Reading a nanobody interface on a CENP-V/GFA domain protein, one mutation at a time

The surface covered here is a patch of β-strands bordered by loops and one short helical stretch. Its middle is largely hydrophobic, with aromatic and aliphatic side chains close together, while its rim carries charge: several lysines on one side and a glutamate on another. The target is the CENP-V/GFA domain-containing protein from Agaricaceae, and the binder is a nanobody, a single antibody domain that makes contact mainly through three loops, CDR1, CDR2 and CDR3. Every structure and every outcome below is computed, not measured, and any of them could be mistaken.

Target sequence: MSTVKPGTCLCKTIRYEVTGDPFHYVLCHCDNCKRAAGSAFMAHSYWKPEQLKITQGEPSIRHYSDNDTQSGNTIIRSFCFICGSSLFVKAAKGDFMIAQPGAIEGHQAWTPKKEVFAESRAAWLRDIAFASNKAKL
Starting nanobody: QVQLQESGGGLVQAGGSLRLSCAASGITVRLSTMAWYRQTPGKQRERIAIIGRDGSTKYVDSVKGRFTISRDDAKNTMYLQMNSLIPEDTAVYYCNLDPQDLFSVEDFWGRGTQVTVSS

Predicted starting complex, target first:
């Protein structure tokens, strides 16, 4: 539980540490998240304030207030202004932070608990998820 | 505060029909993913029908063709129409609502309504 793992942006200017495991993990298929990630979905790992600490490069972090969301909530997206890596997401109001797990060492051990906006999921993604698990339809 | 209240359960003869309702307060059903679950004693709660934000529906094989999930946004209520009931459908039925929001970590649940199908 007390394991510390590093997280970084692509250029390594921004560095942070997470302690323990995320308390939630979600895949989001909404259009804004896909656009922000440049991907078929955006992965979100959830951290309490005491679990995540920025250790280097904080002046290189930029924030974008995403006011045009399907939920109606303002989402603050944080990224490295040098290399463009998406790093964090938070509500305007809230006491936890979302970090994109791809930037965190050891993220492969974490399994998403759920997905949101599944009606917008790319059709081929379902095939990938079932390739190792031949579940009946 | 968010509350979900199931109703419409009861005793019915095999081959009969029931319509379950789940009235929501404190949250709008229109923007949520909602589902019906059921649980028999000694077994795990099973999701049997789901309705997405876009109105799309999915069912487990054991109820497909017999049960229909629907949602009435104006009444802020979800329904489960259960036809051709068999004794194996006897269970407590639960309403589930997922707000589909990154910052609403937990789903909401009703307290359940008993459905008993007699042979």
């Amino acid at each position: 539980m007390s394991t510390v793992k590093p997280g970084t942006c692509l250029c390594k200017t921004i560095r942070y540490e997470v302690t323990g495991d995320p308390f939630h993990y979600v895949l989001c298929h909404c259009d804004n998240c896909k656009r922000a990630a440049g991907s078929a979905f955006m992965a979100h790992s959830y951290w309490k304030p005491e679990q995540l600490k920025i250790t280097q490069g904080e002046p290189s972090i930029r924030h974008y207030s995403d006011n045009d969301t399907q939920s109606g909530n303002t989402i603050i997206r944080s990224f490295c202004f040098i290399c463009g890596s998406s790093l964090f997401v938070k509500a305007a109001k809230g006491d936890f932070m979302i970090a994109q797990p791809g930037a965190i060492e050891g993220h492969q051990a974490w399994t998403p608990k759920k997905e949101v906006f599944a009606e917008s999921r790319a059709a081929w993604l379902r095939d990938i998820a079932f390739a190792s698990n031949k579940a009946k339809l | 505060q968010v509350q979900l209240q199931e109703s419409g359960g009861g005793l019915v003869q095999a081959g009969g029909s029931l319509r379950l309702s789940c009235a929501a307060s404190g949250i709008t059903v229109r923007l949520s993913t909602m589902a019906w679950y059921r649980q028999t004693p000694g077994k795990q709660r099973e999701r049997i029908a789901i309705i997405g934000r876009d109105g799309s529906t999915k069912y487990v094989d054991s109820v497909k063709g017999r049960f229909t999930i629907s949602r009435d946004d104006a009444k802020n209520t979800m329904y489960l129409q259960m036809n051709s009931l068999i004794p194996e459908d006897t269970a407590v039925y639960y309403c589930n609502l997922d707000p589909q929001d990154l910052f609403s970590v937990e789903d909401f649940w009703g307290r359940g309504t008993q459905v008993t199908v007699s042979s």

Residues are numbered sequentially along each chain as shown. In the starting model, the binder's CDR3 covers the hydrophobic middle. Its F103 lies against the target's I75, V89, A91, F96 and I98, L102 meets V26 and H44, and V105 meets H24, Y46 and F96. At the rim, the binder's R53 in CDR2 forms a salt bridge with the target's E119, and D98 and D107 in CDR3 pair with the target's K114. Each step below changes the best design so far, called the reference.

Step 1 is T to V at position 33, in CDR1. The mutant is a better predicted binder and becomes the reference. Neither T33 nor V33 has a steady contact with the target, so the gain isn't explained by direct contact. The one difference is nearby: the binder's V105 now also touches the target's F23. Perhaps a less polar residue at 33 suits the loops around it.

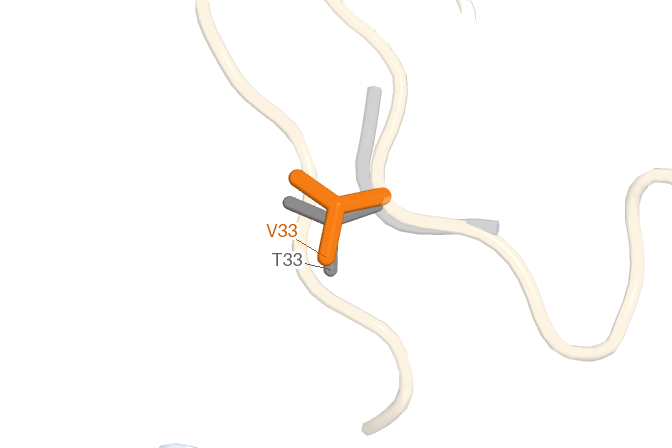
T33V, with the old side chain in gray and the new one in orange; target residues would be blue, but none is close enough to be drawn. The close-ups each come from a single predicted structure, whose polar contacts are dashed; the text goes by what most predictions agree on, which may be fewer bonds.

Step 2 combines three mutations: R to G at 53 and D to V at 54, both in CDR2, and F to N at 103 in CDR3. Together they are predicted to be harmful, and the reference stays. G53 has no side chain to pair with E119, though its backbone hydrogen-bonds there. N103 leaves most of the hydrophobic pocket for A91 and K93, and the whole pose shifts. Losing both a charge pair and an aromatic anchor probably matters, but the three effects can't be separated.

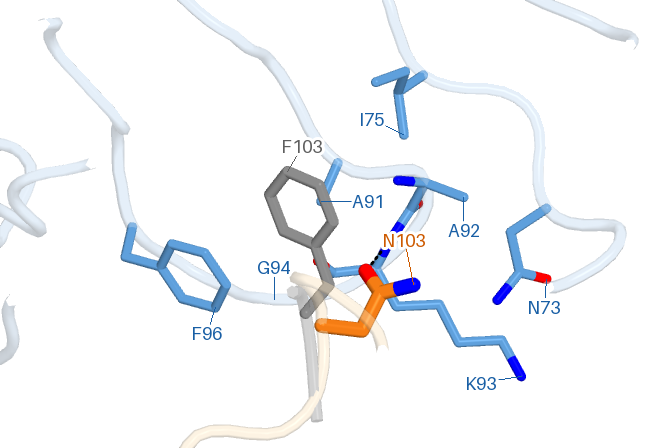
F103N, with the target's N73, I75, A91, A92, K93, G94 and F96.

Step 3 is L to I at position 102, in CDR3. In silico the change is neutral, so the reference keeps L102. I102 still meets the target's H44, keeps its backbone hydrogen bond to Y46 and adds contact with I98. The two side chains are equally hydrophobic and alike in size, which fits so small an effect.

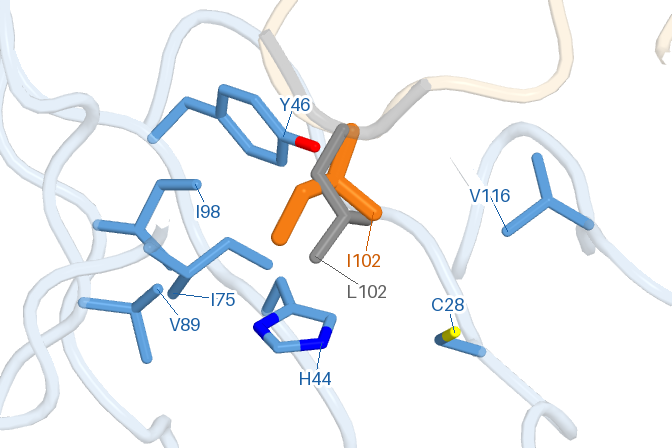
L102I, with the target's C28, H44, Y46, I75, V89, I98 and V116.

Step 4 tries L102I again, now with S to R at 56 in CDR2 and S to I at 104 in CDR3. The trio outperforms the reference in silico, and all three mutations are carried forward. I102 makes the same contacts as in step 3, while neither R56 nor I104 touches the target steadily, and Q100 even loses its contact with F117. The contacts therefore don't account for the gain. Since L102I alone made little difference, one or both of its partners may matter, but nothing here shows which.

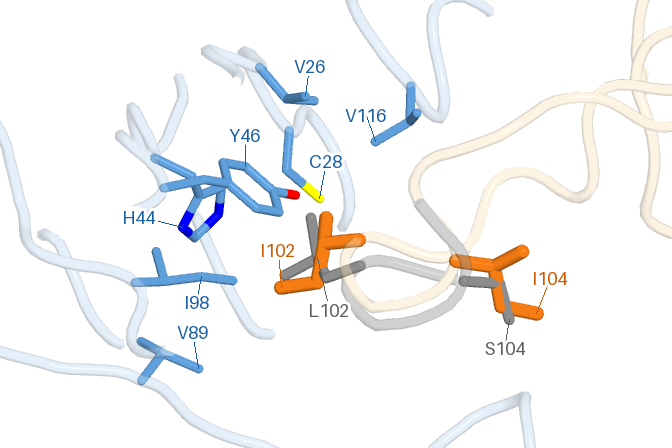
L102I and S104I, with the target's V26, C28, H44, Y46, V89, I98 and V116.

Step 5 changes R to I at 56, D to T at 101 and F to Y at 103. The triple mutant is a poorer predicted binder, and the reference stands. Position 56 has no steady contact before or after, and D101 loses only a glancing touch on S71 and N73. The visible change is at 103, where Y103 hydrogen-bonds to S71 but gives up V89, K90, F96 and I98. The added hydroxyl may sit poorly in a hydrophobic pocket, though the other two mutations could share the blame.

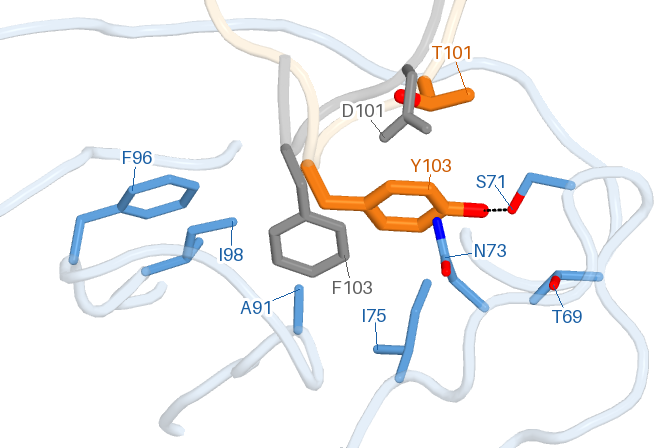
F103Y and D101T, with the target's T69, S71, N73, I75, A91, F96 and I98.

Step 6 is R to F at position 53, on its own. It is predicted to be strongly harmful and is dropped. F53 still touches F117 and E119 and gains a backbone hydrogen bond to E119, but the salt bridge is gone. The binder's D54 now lies near E119 with nothing at 53 to offset the like charges. Contact area seems no substitute for positive charge here.

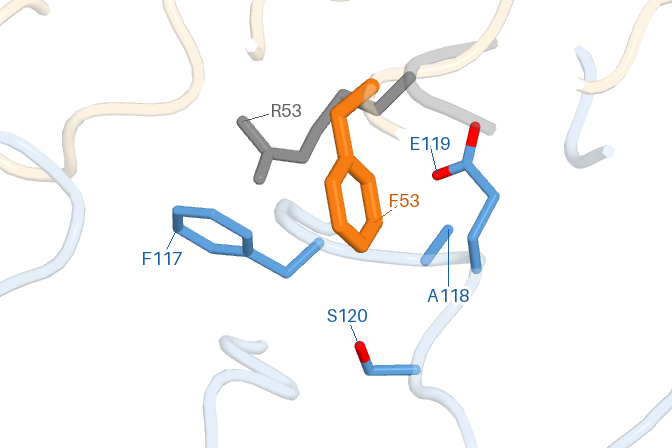
R53F, with the target's F117, A118, E119 and S120.

Step 7 joins R53F to F to Y at 103 and D to E at 107, in CDR3. The combination falls far below the reference in silico, which remains unchanged. The R53 salt bridge is lost again, Y103 keeps only I75 and A91 from its old contacts while adding N73, and E107 no longer reaches K134, which D107 paired with in the reference. R53F was already very harmful alone, so this step says little about the other two.

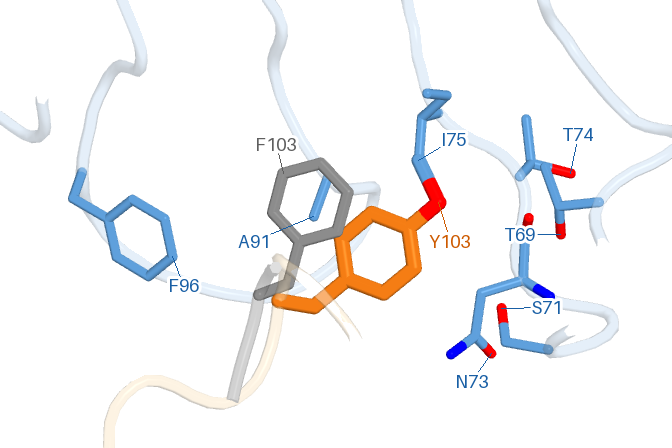
F103Y, with the target's T69, S71, N73, T74, I75, A91 and F96.

Step 8 is V to S at position 105, in CDR3. This single mutation is predicted to be severely harmful, so V105 stays. In the reference, V105 rests against the target's H24, Y46 and F96; the model can't place S105 with confidence. A smaller, polar side chain would be expected to fill this hydrophobic spot badly.

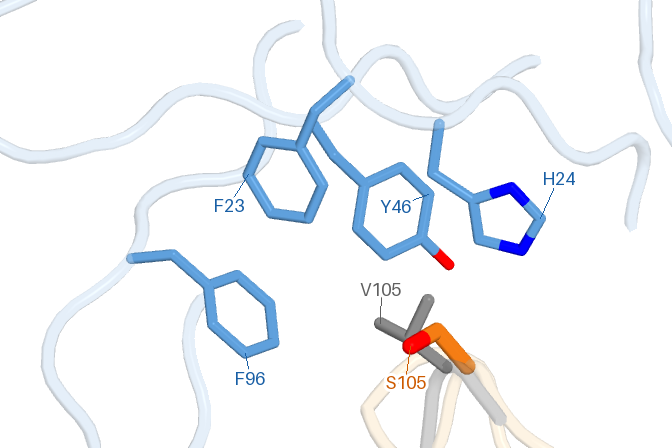
V105S, with the target's F23, H24, Y46 and F96.

Step 9 is L to V at position 31, in CDR1. It is predicted to be harmless, with no real gain, and isn't adopted. L31 only grazes the target's Q70, and V31 has no steady contact at all. With so little at stake, a slightly smaller hydrophobic residue would be expected to change little.

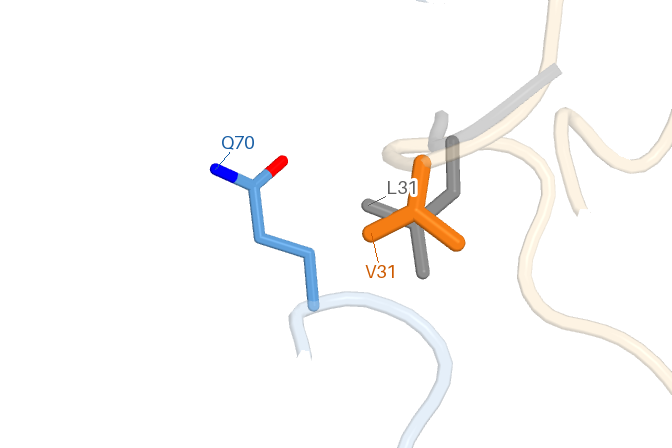
L31V, with the target's Q70.

Step 10 changes R to S at 53, F to Y at 103 and D to N at 107. The set is a much poorer predicted binder, and the reference holds. S53 hydrogen-bonds to E119 but can't form a salt bridge, and N107, now uncharged, gives up its pairing with K134. Y103 stays in the pocket this time, touching K90, A91, F96 and I98. Lost charge pairing is a plausible cause, though the mutations came together.

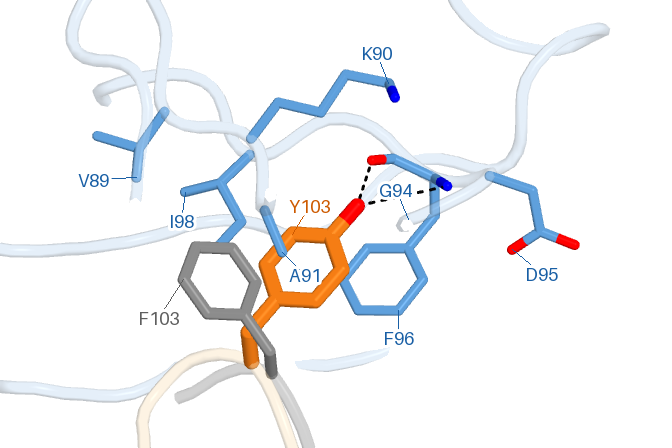
F103Y, with the target's V89, K90, A91, G94, D95, F96 and I98.

Step 11 is I to Y at position 102. Alone, it is predicted to be very harmful, and I102 is kept. Y102 retains the backbone hydrogen bond to Y46 but trades H44 and I98 for C28 and I75. Its neighbors suffer as well, with F103 losing V89 and V105 losing F96. The larger aromatic ring probably crowds a space that L and I both fit.

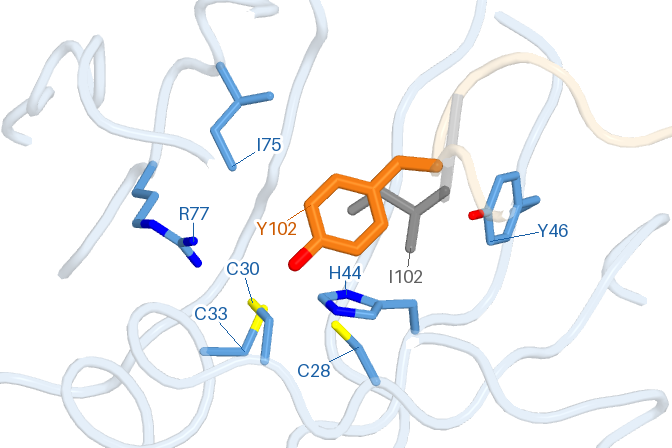
I102Y, with the target's C28, C30, C33, H44, Y46, I75 and R77.

Step 12 is D to Y at position 54, in CDR2. The mutant underperforms in silico, and the reference is unchanged. Y54 still touches E119, as D54 did, but the neighboring R53 loses its salt bridge and keeps E119 partly through a backbone hydrogen bond. The bulkier side chain may disturb R53 more than it helps at 54.

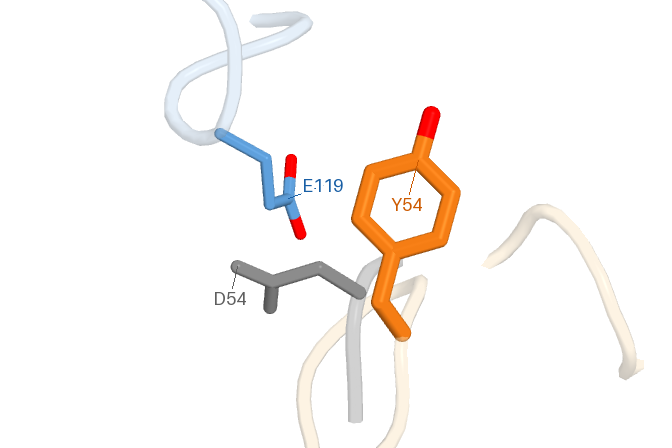
D54Y, with the target's E119.

Step 13 is S to N at position 32, in CDR1. It is predicted to be very helpful and becomes the new reference. N32 itself has no steady contact with the target, nor did S32. The gains lie elsewhere: the binder's R47, a framework residue, now touches A135 and hydrogen-bonds to its backbone, and the backbone of P99 hydrogen-bonds to K114. How N32 brings this about isn't clear from the contacts.

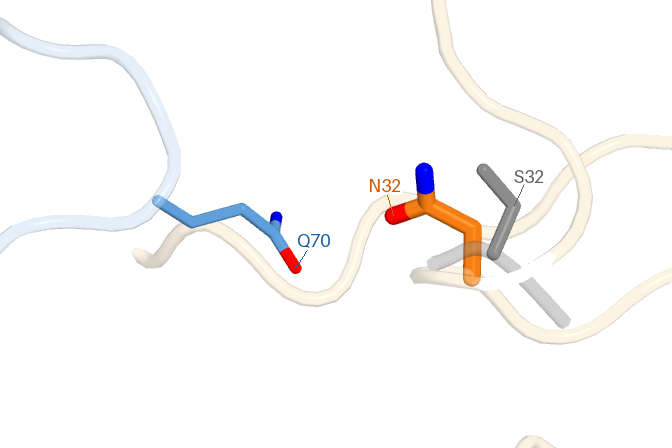
S32N, with the target's Q70.

Step 14 changes L to I at 31, D to G at 98 and D to S at 101. Together they are predicted to be highly harmful, and none is kept. G98 can't form the salt bridge that D98 makes with K114, S101 loses the hydrogen bond to S71, and I31 loses Q70. The pose shifts, R47 leaves A135 and ends near the like-charged R121, and D107 picks up K114 instead. Removing two negative charges from a loop facing lysines likely hurts, but the shares can't be divided.

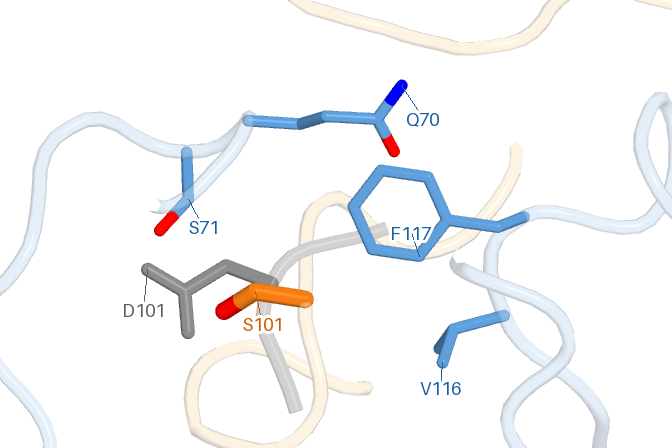
D101S, with the target's Q70, S71, V116 and F117.

Step 15 is G to L at position 52, in CDR2. The mutant is a poorer predicted binder, so G52 remains. G52 only brushes L137, and L52 finds no steady contact of its own. R47 moves from A135 to L137, and R56 reaches E119. A large side chain that gains no contact may simply be in the way.

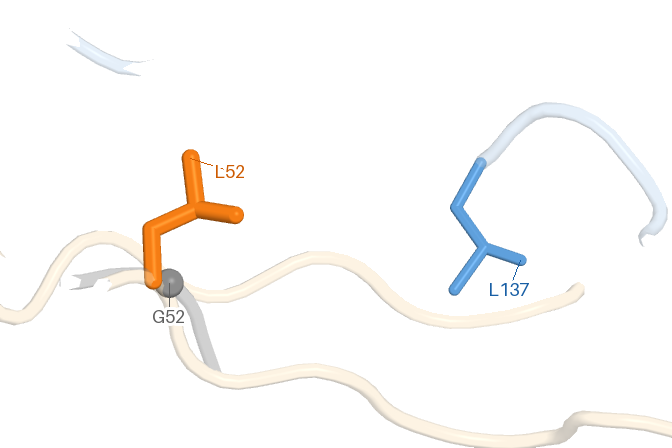
G52L, with the target's L137.

Step 16 is R to I at position 53. This one too is predicted to be harmful, and the reference stays. I53 still touches F117 and E119, but the salt bridge is lost. As with F53, hydrophobic contact doesn't appear to make up for the missing charge.

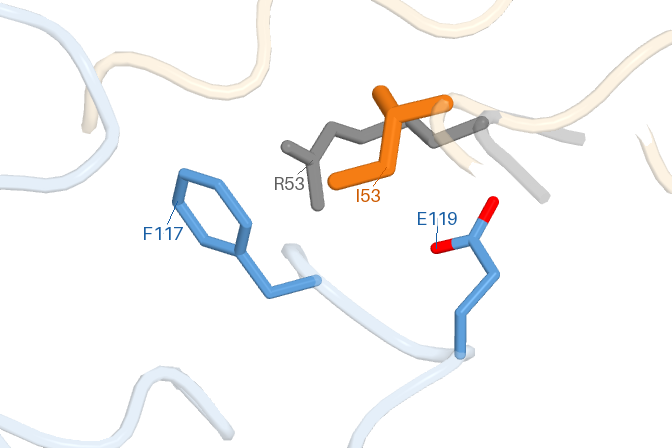
R53I, with the target's F117 and E119.

Step 17 is K to L at position 58, in CDR2. The model sees next to no difference, and K58 is kept. K58 rests on L137, while L58 makes only light contact with K136 and L137. Neither version has a charge partner here, so losing the lysine's charge would be expected to cost little.

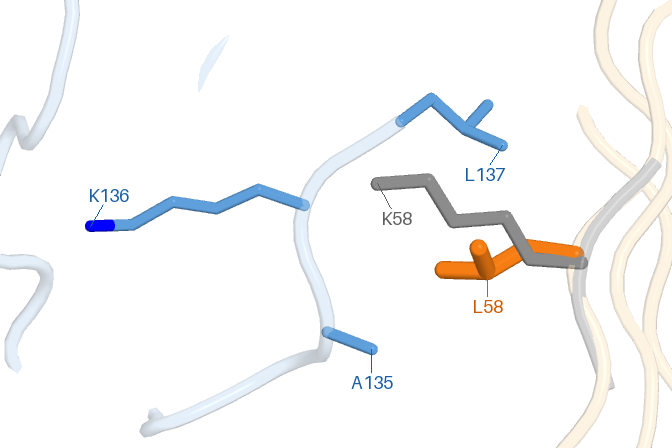
K58L, with the target's A135, K136 and L137.

The best design is therefore the reference set at step 13, which carries S32N, T33V, S56R, L102I and S104I. It is a far better predicted binder than the starting nanobody.

Final nanobody: QVQLQESGGGLVQAGGSLRLSCAASGITVRLNVMAWYRQTPGKQRERIAIIGRDGRTKYVDSVKGRFTISRDDAKNTMYLQMNSLIPEDTAVYYCNLDPQDIFIVEDFWGRGTQVTVSS

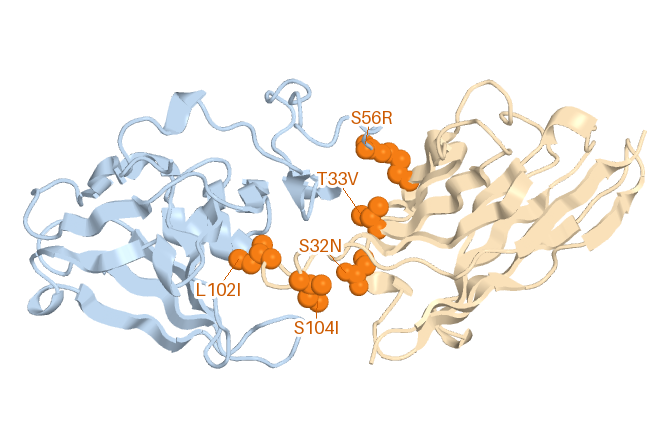
The whole final complex, with the target in pale blue, the binder in pale orange and the side chains that differ from the start as orange spheres.

What does this target want from a binder? The predictions favor a hydrophobic CDR3 core. Position 102 wants a medium-sized aliphatic residue, L or I, and not a large aromatic one. Position 105 wants a hydrophobic residue such as V, and not a small polar one. F at 103 fills the pocket around I75, A91, F96 and I98; Y and N appeared only in losing combinations, so the case for F is suggestive, not proven.

At the rim, position 53 wants a positive charge to meet E119. Both F and I lost out there as single mutations, despite keeping contact. Its neighbor 54 is best left as D, and 52 as G, since larger side chains did worse at both. Acidic residues at 98, 101 and 107 suit the lysines and S71 nearby, though they were changed only alongside other mutations. Positions 31 and 58 tolerate modest changes between L and V and between K and L.

Finally, positions that don't touch the target still deserve attention. N at 32 and V at 33 each helped in the predictions without a steady contact of their own, while R56 and I104 arrived together with L102I, and their separate worth remains open.